# Nanobody mutations at a strand-rich surface of MJ0961

The surface covered by this nanobody lay on MJ0961, an MCM-like protein from Methanocaldococcus jannaschii. It consisted mostly of β-strands, bordered by loops and helices, and mixed charged, polar and hydrophobic side chains.

Target sequence: RNEELIETLNELGRKKNIIDILSNYLISQIKGYELVKKAIFLQQIKGAFKFLPDGTPLRRDSHILLITDPGIGKSTMLRRIARLFPQNAYASVTTATGGGLTAIVTREATEIGDGWVVKPGVFVRANEGTACIDELTVDKNVMKYILEAMESQTIHVNKGGINVKLPARCAVLAACNPKRGRFDRNLTVIEQIDIPAPLLSRFDLIFPLMDKPNRKSDEEIAEHILNTHIETATKDYKILGAIDIDGITVDEKLLKYYIIYARSCAYIEENQDLYLGEFDETKLIMPYLTDKAKKMIKKYYLEMRKLGEGDNPIPITARQLEAIIRIAEMHAKARLSDKVEDVDAEVAISIIDDCLKQVAYD

Starting nanobody: EVQLVESGGGVVQPGGSLRLSCAASGFTFREYQLKWYRQAAGIERELIAAIEYYGDTDYVKSVKGRFTISRDNSENTMYLQMNSLRAEDTGLYYCATDHYDWLTGSEYEHWGQGTLVTVSS

This is the structural model for those sequences.
């Protein structure tokens, strides 16, 4: 049924720069920030599905925090990702409650009387997807609910005969502004983050996006905005959403299929039903870590451990090692490979290193 | 301190209409589910309508289609528009809020004093 589609997806995966192309296509409304776009794209692919020896599943999702000056487009990025799949969800802390993000527990009328009911919040609705949380820092009471949901990945309610655990295993893409609304050049990035250390430590990637004056970048942004207004006035909106990659027309639909196909690590080929999206993950052939990639990742981690002694406000721990591995797995899956090779490790290290240097040392 | 104060009750003929109000203070109104209960003589208080902070509503069968619950978060006020009133709608009408916080384990339950609605010819 879908042999032509699968052939097209495999052809895309063989292109050397496919991840750069698709990540820019995914978030095409914003110019620049290629590394951030790549990280967000890889987040949608998810890491390898693996278990500890005791049967406990290893975490597949990486959590991303964007700290931006106004006007960079953080909300645009978040809403774009929220629209990508039905399992993805968007919420702004300015309009949400802790319950609305996690679980609302109230009494409701029924035909047999009133009783306690549980209504799933954003984190539960985004189970197995991505929760896009905007304006993270505007309500500190709400942060407590976000922290608990991210830590436990379940919401346990025990009230009035109800004893349920709601799964909340989602990736988090969160955004906020610096403490003073805009980055202050005289302060380090970490000094300007108004997030308690326990919550901040749950994010694998923290990207500061600053609105630095740059004549070339400003011209490109202005040209992009002006061209968007011109094209909207003169063209069908459906046509504006596609690009060409070596004769292949890539639109929103094909992008979604590529991501699903990458997540499934070729399982789709055997079953030929890409639209169901539900797979027995124990049957998938997940990319394995090659010796060369393993050595690169280990070397980087040990080097960063040495540098991290002393005043590092975000300690370098085994958590960062696991984050690098997950990102390398995502990159291998994104290029439809059954191996995590040195190229995948290089990208993962590059992303983590850029984040750590910007937050801790700038 | 939390206060819920009902108003708008009165005497009305069958088929008539009334609008009840519940003025709230002492808590962050927009964050809570709000409810109307009624109590007829000799009968237990029954939940009849509820409204979430985001606006979703829920009604028991006996009032669905006739009663409309609404809220104005800027005025900290909840309303119950009662149309096509029947004799069995006679009773004392209470506004209430209850809430269980799964994270802290805290339960919040507050009631108004009630406003009387009498439907008679």
């Amino acid at each position: 049924r879908n042999e032509e589609l699968i052939e097209t997806l495999n052809e895309l995966g063989r292109k050397k720069n496919i991840i750069d192309i698709l990540s820019n296509y995914l978030i095409s409304q914003i110019k620049g920030y290629e590394l951030v776009k790549k990280a967000i794209f890889l987040q949608q692919i998810k890491g390898a599905f693996k278990f500890l020896p005791d049967g406990t599943p290893l975490r597949r999702d990486s959590h991303i925090l964007l700290i931006t000056d106004p006007g960079i487009g953080k909300s645009t990025m978040l809403r774009r990702i929220a629209r990508l799949f039905p399992q993805n969800a968007y919420a702004s802390v300015t309009t949400a409650t802790g319950g609305g993000l996690t679980a609302i527990v109230t009494r409701e009328a029924t035909e047999i009387g009133d009783g306690w009911v549980v209504k799933p919040g954003v984190f539960v609705r985004a189970n197995e997807g991505t929760a896009c949380i905007d304006e993270l820092t505007v309500d500190k009471n709400v942060m407590k609910y976000i922290l608990e949901a991210m830590e436990s990945q379940t919401i346990h309610v025990n009230k009035g005969g109800i004893n349920v655990k709601l799964p909340a295993r989602c990736a988090v893409l969160a955004a906020c502004n610096p403490k003073r609304g805009r980055f202050d050049r005289n302060l380090t990035v970490i000094e300007q983050i108004d997030i308690p250390a326990p919550l901040l430590s749950r994010f694998d990637l923290i990207f500061p996006l600053m609105d630095k004056p740059n004549r070339k970048s400003d011209e490109e942004i202005a040209e992009h905005i002006l061209n968007t207004h011109i094209e909207t006035a003169t063209k069908d909106y459906k046509i504006l959403g596609a690009i060409d990659i070596d004769g292949i027309t890539v639109d929103e639909k094909l992008l979604k299929y590529y991501i699903i196909y990458a997540r499934s690590c070729a399982y789709i080929e055997e079953n030929q039903d890409l639209y169901l999206g539900e797979f027995d993950e124990t049957k998938l052939i997940m990319p394995y870590l090659t010796d060369k990639a393993k050595k690169m990742i280990k070397k980087y981690y040990l080097e960063m451990r040495k540098l991290g002694e002393g005043d590092n406000p975000i300690p370098i721990t085994a958590r960062q090692l696991e984050a690098i591995i997950r990102i390398a797995e995502m990159h291998a899956k994104a290029r439809l490979s059954d191996k995590v090779e040195d190229v995948d490790a290089e990208v993962a290290i590059s992303i983590i290193d850029d984040c750590l240097k910007q937050v801790a040392y700038d | 301190e939390v206060q819920l104060v009902e108003s708008g009750g009165g005497v009305v003929q069958p088929g008539g209409s009334l609008r009840l109000s519940c003025a709230a203070s002492g808590f962050t109104f927009r964050e809570y589910q709000l409810k109307w209960y009624r109590q007829a003589a000799g009968i237990e208080r029954e939940l009849i309508a509820a409204i979430e902070y985001y606006g979703d509503t829920d009604y028991v069968k006996s009032v669905k289609g006739r009663f409309t619950i609404s809220r104005d978060n800027s005025e900290n006020t909840m309303y119950l528009q009662m149309n096509s009133l029947r004799a069995e709608d006679t009773g004392l009408y209470y506004c209430a809020t209850d809430h269980y916080d799964w994270l802290t384990g805290s339960e919040y339950e507050h009631w108004g004093q009630g406003t009387l609605v009498t439907v008679s010819s």

All structures and changes in binding came from computation, and none from measurement. Residues were numbered sequentially along each chain, not by an antibody scheme. Each mutant was made from and compared with the incumbent, the best design up to that point.

## 1. Positions 53 and 102

The first mutant combined Y to W at position 53 in CDR2 with W to T at position 102 in CDR3. The starting nanobody could not be placed reliably on the target, so the old contacts were unknown. The pair was predicted to impair binding. The mutant's placement was also uncertain, leaving the loss unexplained.

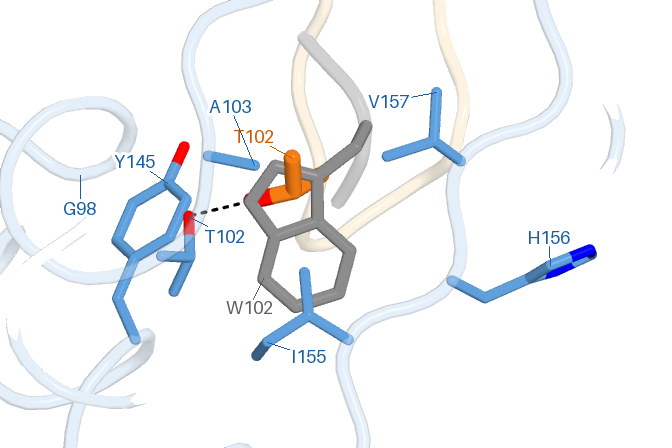
W to T at position 102 near target T102, Y145 and I155, with the old side chain gray, the new one orange and target residues blue. In every panel, a dashed line is a polar contact in that particular model; the discussion ignores those that don't recur across predictions.

## 2. Positions 58 and 102

D to S at position 58 in CDR2 accompanied W to Y at position 102, again with no known starting contacts. Predicted binding was essentially unchanged, and the start remained the incumbent. Removing a charge and shrinking an aromatic side chain left the interface unresolved.

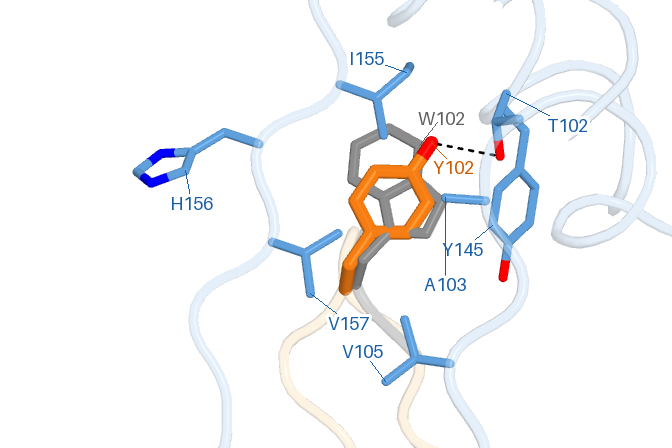
W to Y at position 102, near target T102, Y145 and I155.

## 3. Positions 33 and 58

Q to N at position 33 in CDR1 was paired with D to N at position 58. Neither old residue had an identifiable partner. Together the mutations were predicted to improve binding, and both were carried forward.

The complex now had a dependable geometry. Binder N33 rested against target T106 and hydrogen-bonded to it and to the backbone of target R107, while binder N58 bonded to the backbone of target A109. Short, neutral amides can both donate and accept hydrogen bonds, which probably suited this strand, though neither mutation could be credited alone.

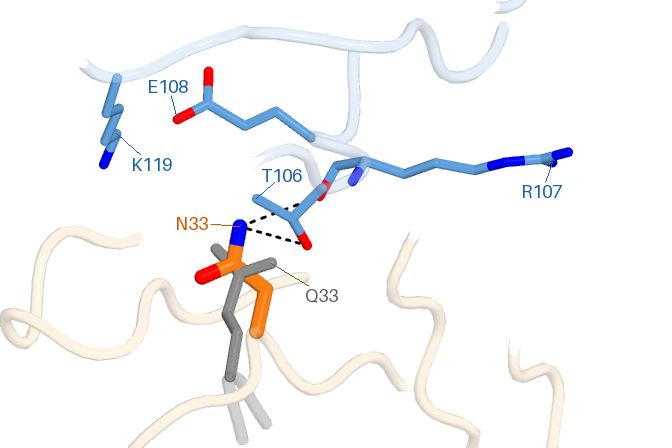
Q to N at position 33, beside target T106, R107 and E108.

## 4. Positions 58 and 102

This mutant carried N to D at position 58 and W to M at position 102. Binder N58 had bonded to the backbone of target A109. Binder W102 had hydrogen-bonded to target T102 and nestled among target T102, A103, Y145, E148 and I155.

The combination was predicted to weaken binding greatly, and no trustworthy arrangement remained. Aspartate lacks the amide's donor, and methionine lacks both tryptophan's ring and its donor, so either could have been responsible.

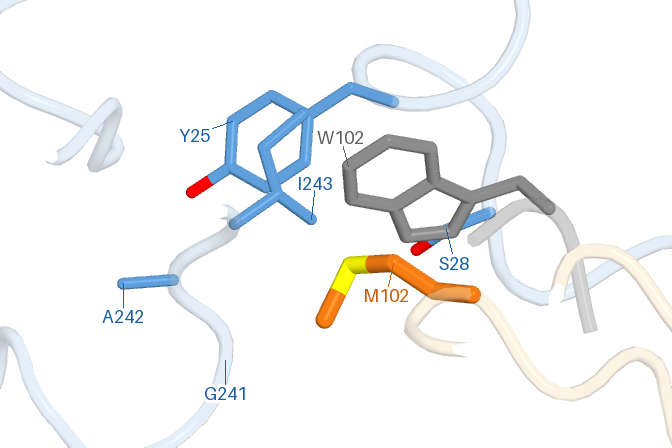
W to M at position 102, with the old binder overlaid on the new pose near target Y25, S28 and I243.

## 5. Positions 50 and 101

A to G at position 50 in CDR2 came with D to W at position 101 in CDR3. The alanine had only grazed target A109, whereas the aspartate had lain against target Y145 and hydrogen-bonded to it.

Binding was predicted to weaken sharply, and new contacts could not be assigned. Replacing a small polar partner of the tyrosine with a bulky ring was a plausible cause, but glycine's flexibility may also have mattered.

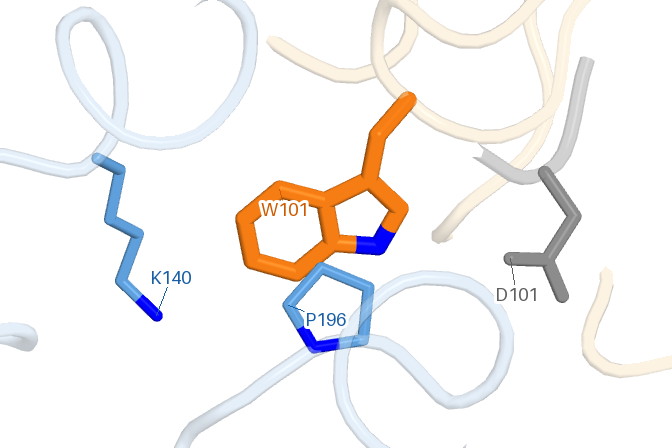
D to W at position 101, with the old binder overlaid on the new pose near target K140 and P196.

## 6. Positions 33 and 58

Next came N to K at position 33 and N to D at position 58. The two asparagines had bonded to target T106 and the backbone of target R107 and A109.

These mutations were predicted to impair binding severely, and the nanobody lost its defined placement. Charged side chains perhaps could not reproduce the amide bonds. Both mutants that restored binder D58 fared badly, but each carried a second mutation.

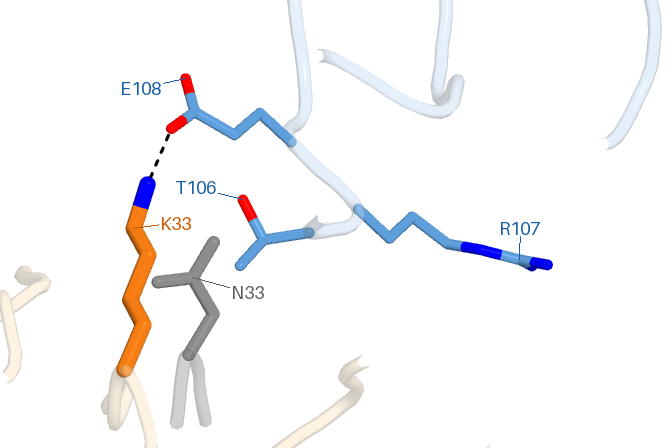
N to K at position 33, beside target T106, R107 and E108.

## 7. Positions 35 and 50

K to Y at position 35 in CDR1 was combined with A to S at position 50. The lysine had formed a salt bridge with target D114, and the alanine had brushed target A109. This mutant was predicted to strengthen binding greatly and became the incumbent.

Binder Y35 lay against target R107 and hydrogen-bonded to its backbone and to target T106. Binder S50 made only slight contact with target R107 and E108. The nanobody also shifted: its N33 and Y54 gained bonds to the backbone of target V105 and G100, respectively, and its framework L47 met target R107. Binder E52 escaped the like charge of target E108, although binder Y100 lost a backbone bond with target V105 and contact with target W116. The tyrosine's ring and hydroxyl probably helped, but the gain belonged to the pair.

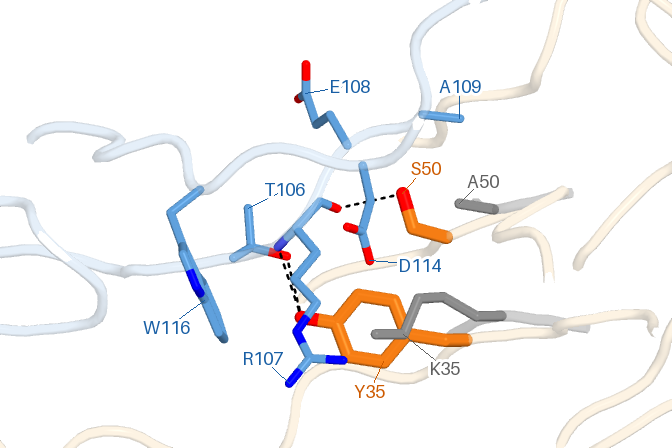
K to Y at position 35 and A to S at position 50, near target T106, R107, A109 and D114.

## 8. Position 54

Y to Q at position 54 in CDR2 replaced a residue that had touched target G100 and I104 and bonded to the glycine's backbone. Predicted binding stayed about level, so the incumbent was kept.

The glutamine still leaned on target I104. Binder R30 gained contacts with target A96 and T97, while binder E31 approached the like charge of target D139. Gains and losses may have cancelled.

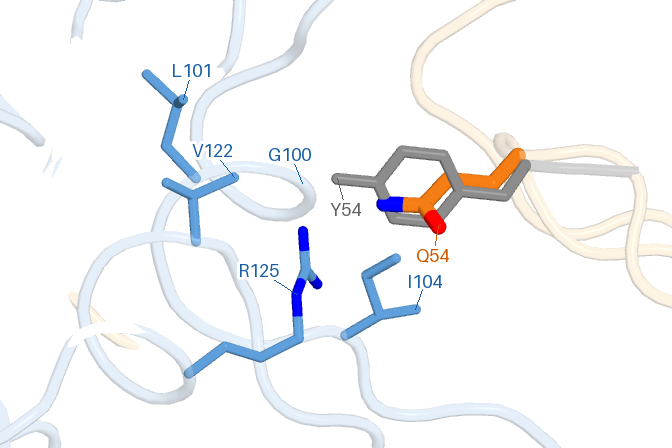
Y to Q at position 54, near target G100, I104 and R125.

## 9. Position 50

S to D at position 50 altered a side chain in glancing contact with target R107 and E108. It was predicted to weaken binding markedly, with no reliable interface to inspect. A larger, charged group may have been crowded against the strand or repelled by target E108.

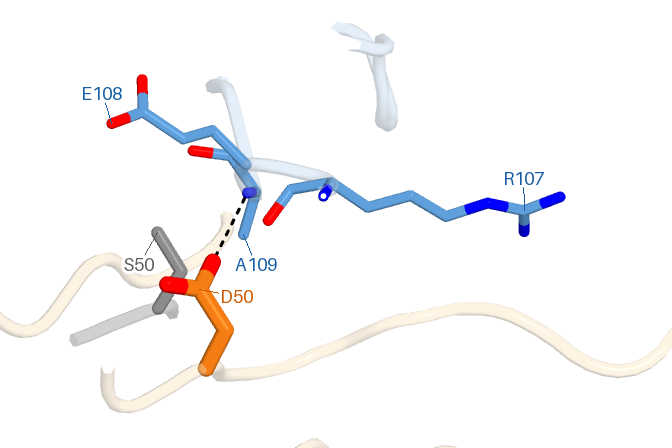
S to D at position 50, beside target R107, E108 and A109.

## 10. Position 52

E to N at position 52 in CDR2 replaced a glutamate that had rested against target K119 in a salt bridge. The mutation was predicted to impair binding.

The asparagine only skimmed target I104, T106 and K119, and binder Y35 lost its bond to target T106. New contacts from binder R30 and Y53 to the target loop at T95 to T97 apparently did not repay the loss of that bond and the charge pair.

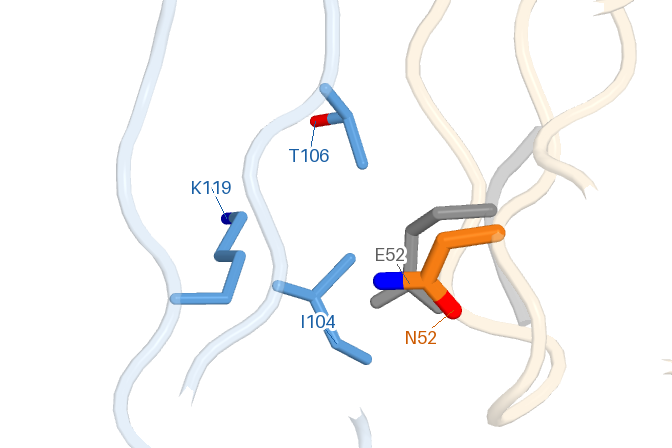
E to N at position 52, near target I104, T106 and K119.

## 11. Position 52

E to D at position 52 replaced the same partner of target K119. This mutation was predicted to improve binding and was carried forward.

Aspartate preserved the salt bridge and also fitted against target I104 and T106. Binder Y53 traded contact with target I104 for a bond to the backbone of target T97, and binder Y54 reached target K119. Since the similarly sized asparagine had done worse, the benefit probably required both a short side chain and a negative charge.

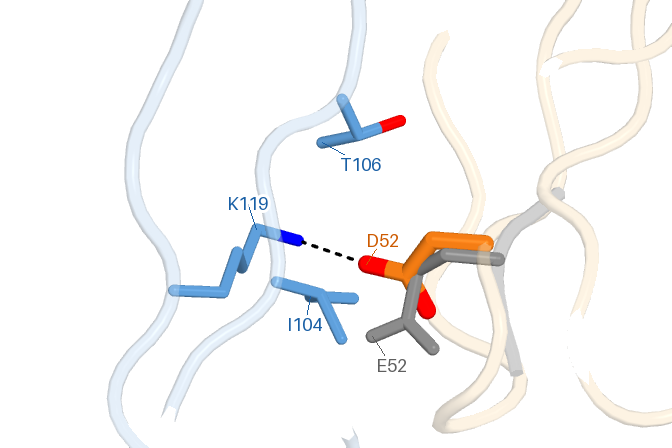
E to D at position 52, near target I104, T106 and K119.

## 12. Position 35

Y to L at position 35 exchanged the residue that had lain along target R107 and bonded to its backbone and to target T106. Binding was predicted to weaken greatly.

Leucine scarcely reached target R107 and made neither bond. Binder S50 also lost a bond to that arginine's backbone, and binder D52 lost its fit against target I104 and T106. Despite new contacts elsewhere, the result suggested that the tyrosine had supported its neighbours as well.

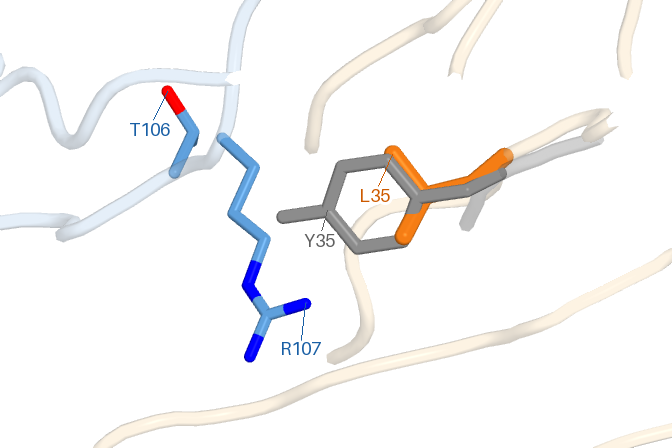
Y to L at position 35, beside target T106 and R107.

## 13. Position 30

R to V at position 30 in CDR1 replaced an arginine bonded to the backbone of target A96. It was predicted to impair binding slightly. Valine made only a faint contact with target T97, so the lost bond was probably a minor contribution.

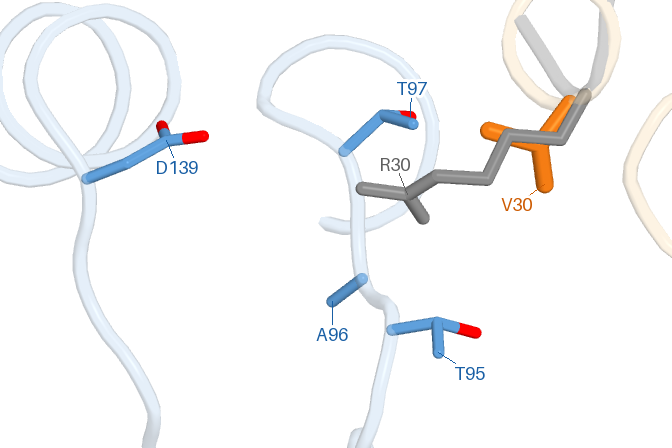
R to V at position 30, near target T95, A96 and T97.

## 14. Positions 31 and 52

E to Q at position 31 in CDR1 accompanied D to Y at position 52. The glutamate had touched target T97, and the aspartate had contacted target I104 and T106 while pairing with target K119.

The mutations were predicted to weaken binding severely, and the placement became uncertain. Lost charge and added bulk at position 52 seemed the likelier cause, though the two mutations were not separated.

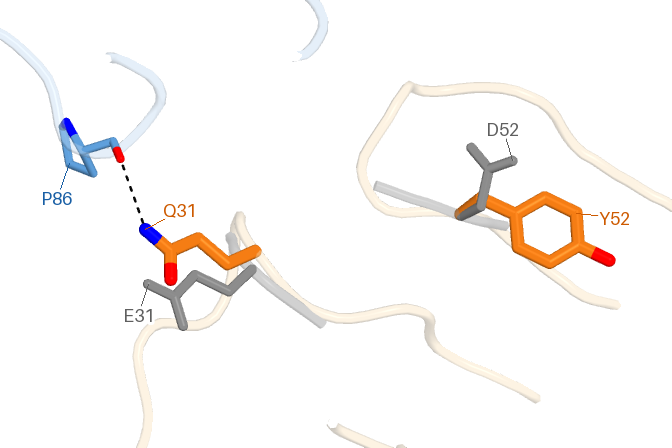
D to Y at position 52 and E to Q at position 31, with the old binder overlaid on the new pose near target P86.

## What the predictions favored

Mutant 11 was the best overall, predicted to strengthen binding greatly over the start. It carried Q to N at position 33, K to Y at 35, A to S at 50, E to D at 52 and D to N at 58.

Final nanobody: EVQLVESGGGVVQPGGSLRLSCAASGFTFREYNLYWYRQAAGIERELIASIDYYGDTNYVKSVKGRFTISRDNSENTMYLQMNSLRAEDTGLYYCATDHYDWLTGSEYEHWGQGTLVTVSS

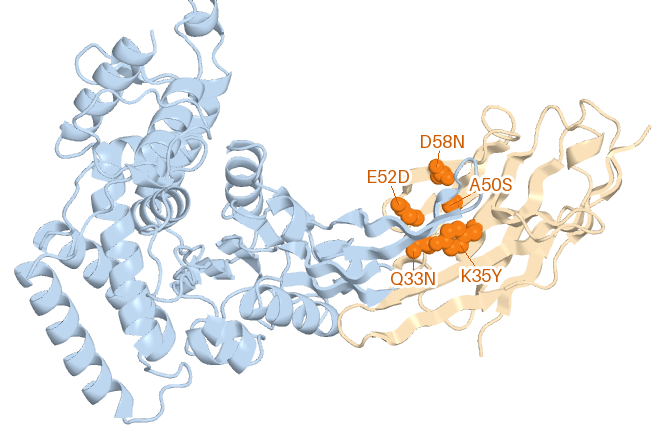
The whole final complex, with the target pale blue, the binder pale orange and side chains that differ from the start as orange spheres.

The predictions favored neutral hydrogen-bonding groups along the target strand from V105 to A109: asparagines at binder positions 33 and 58, tyrosine at 35 and a small serine at 50. They also favored a short acid at binder position 52, which shared target K119 with binder D56. Single mutations supported the choices at 35 and 52 most directly.

CDR3 supplied the other main patch. Its aromatic Y100 covered target V105 and V157 to K159, its W102 lay against target T102, Y145, E148 and I155, and its acidic D101 and E107 engaged target Y145 and K159, respectively.

Binder positions 54 and 30 were more forgiving. The predictions disfavored leucine at 35, an acid at 50 and loss of charge at 52. On the less certain evidence of paired mutations, they also disfavored lysine at 33, aspartate at 58, bulky rings at 52 or 101, and non-aromatic residues at 102.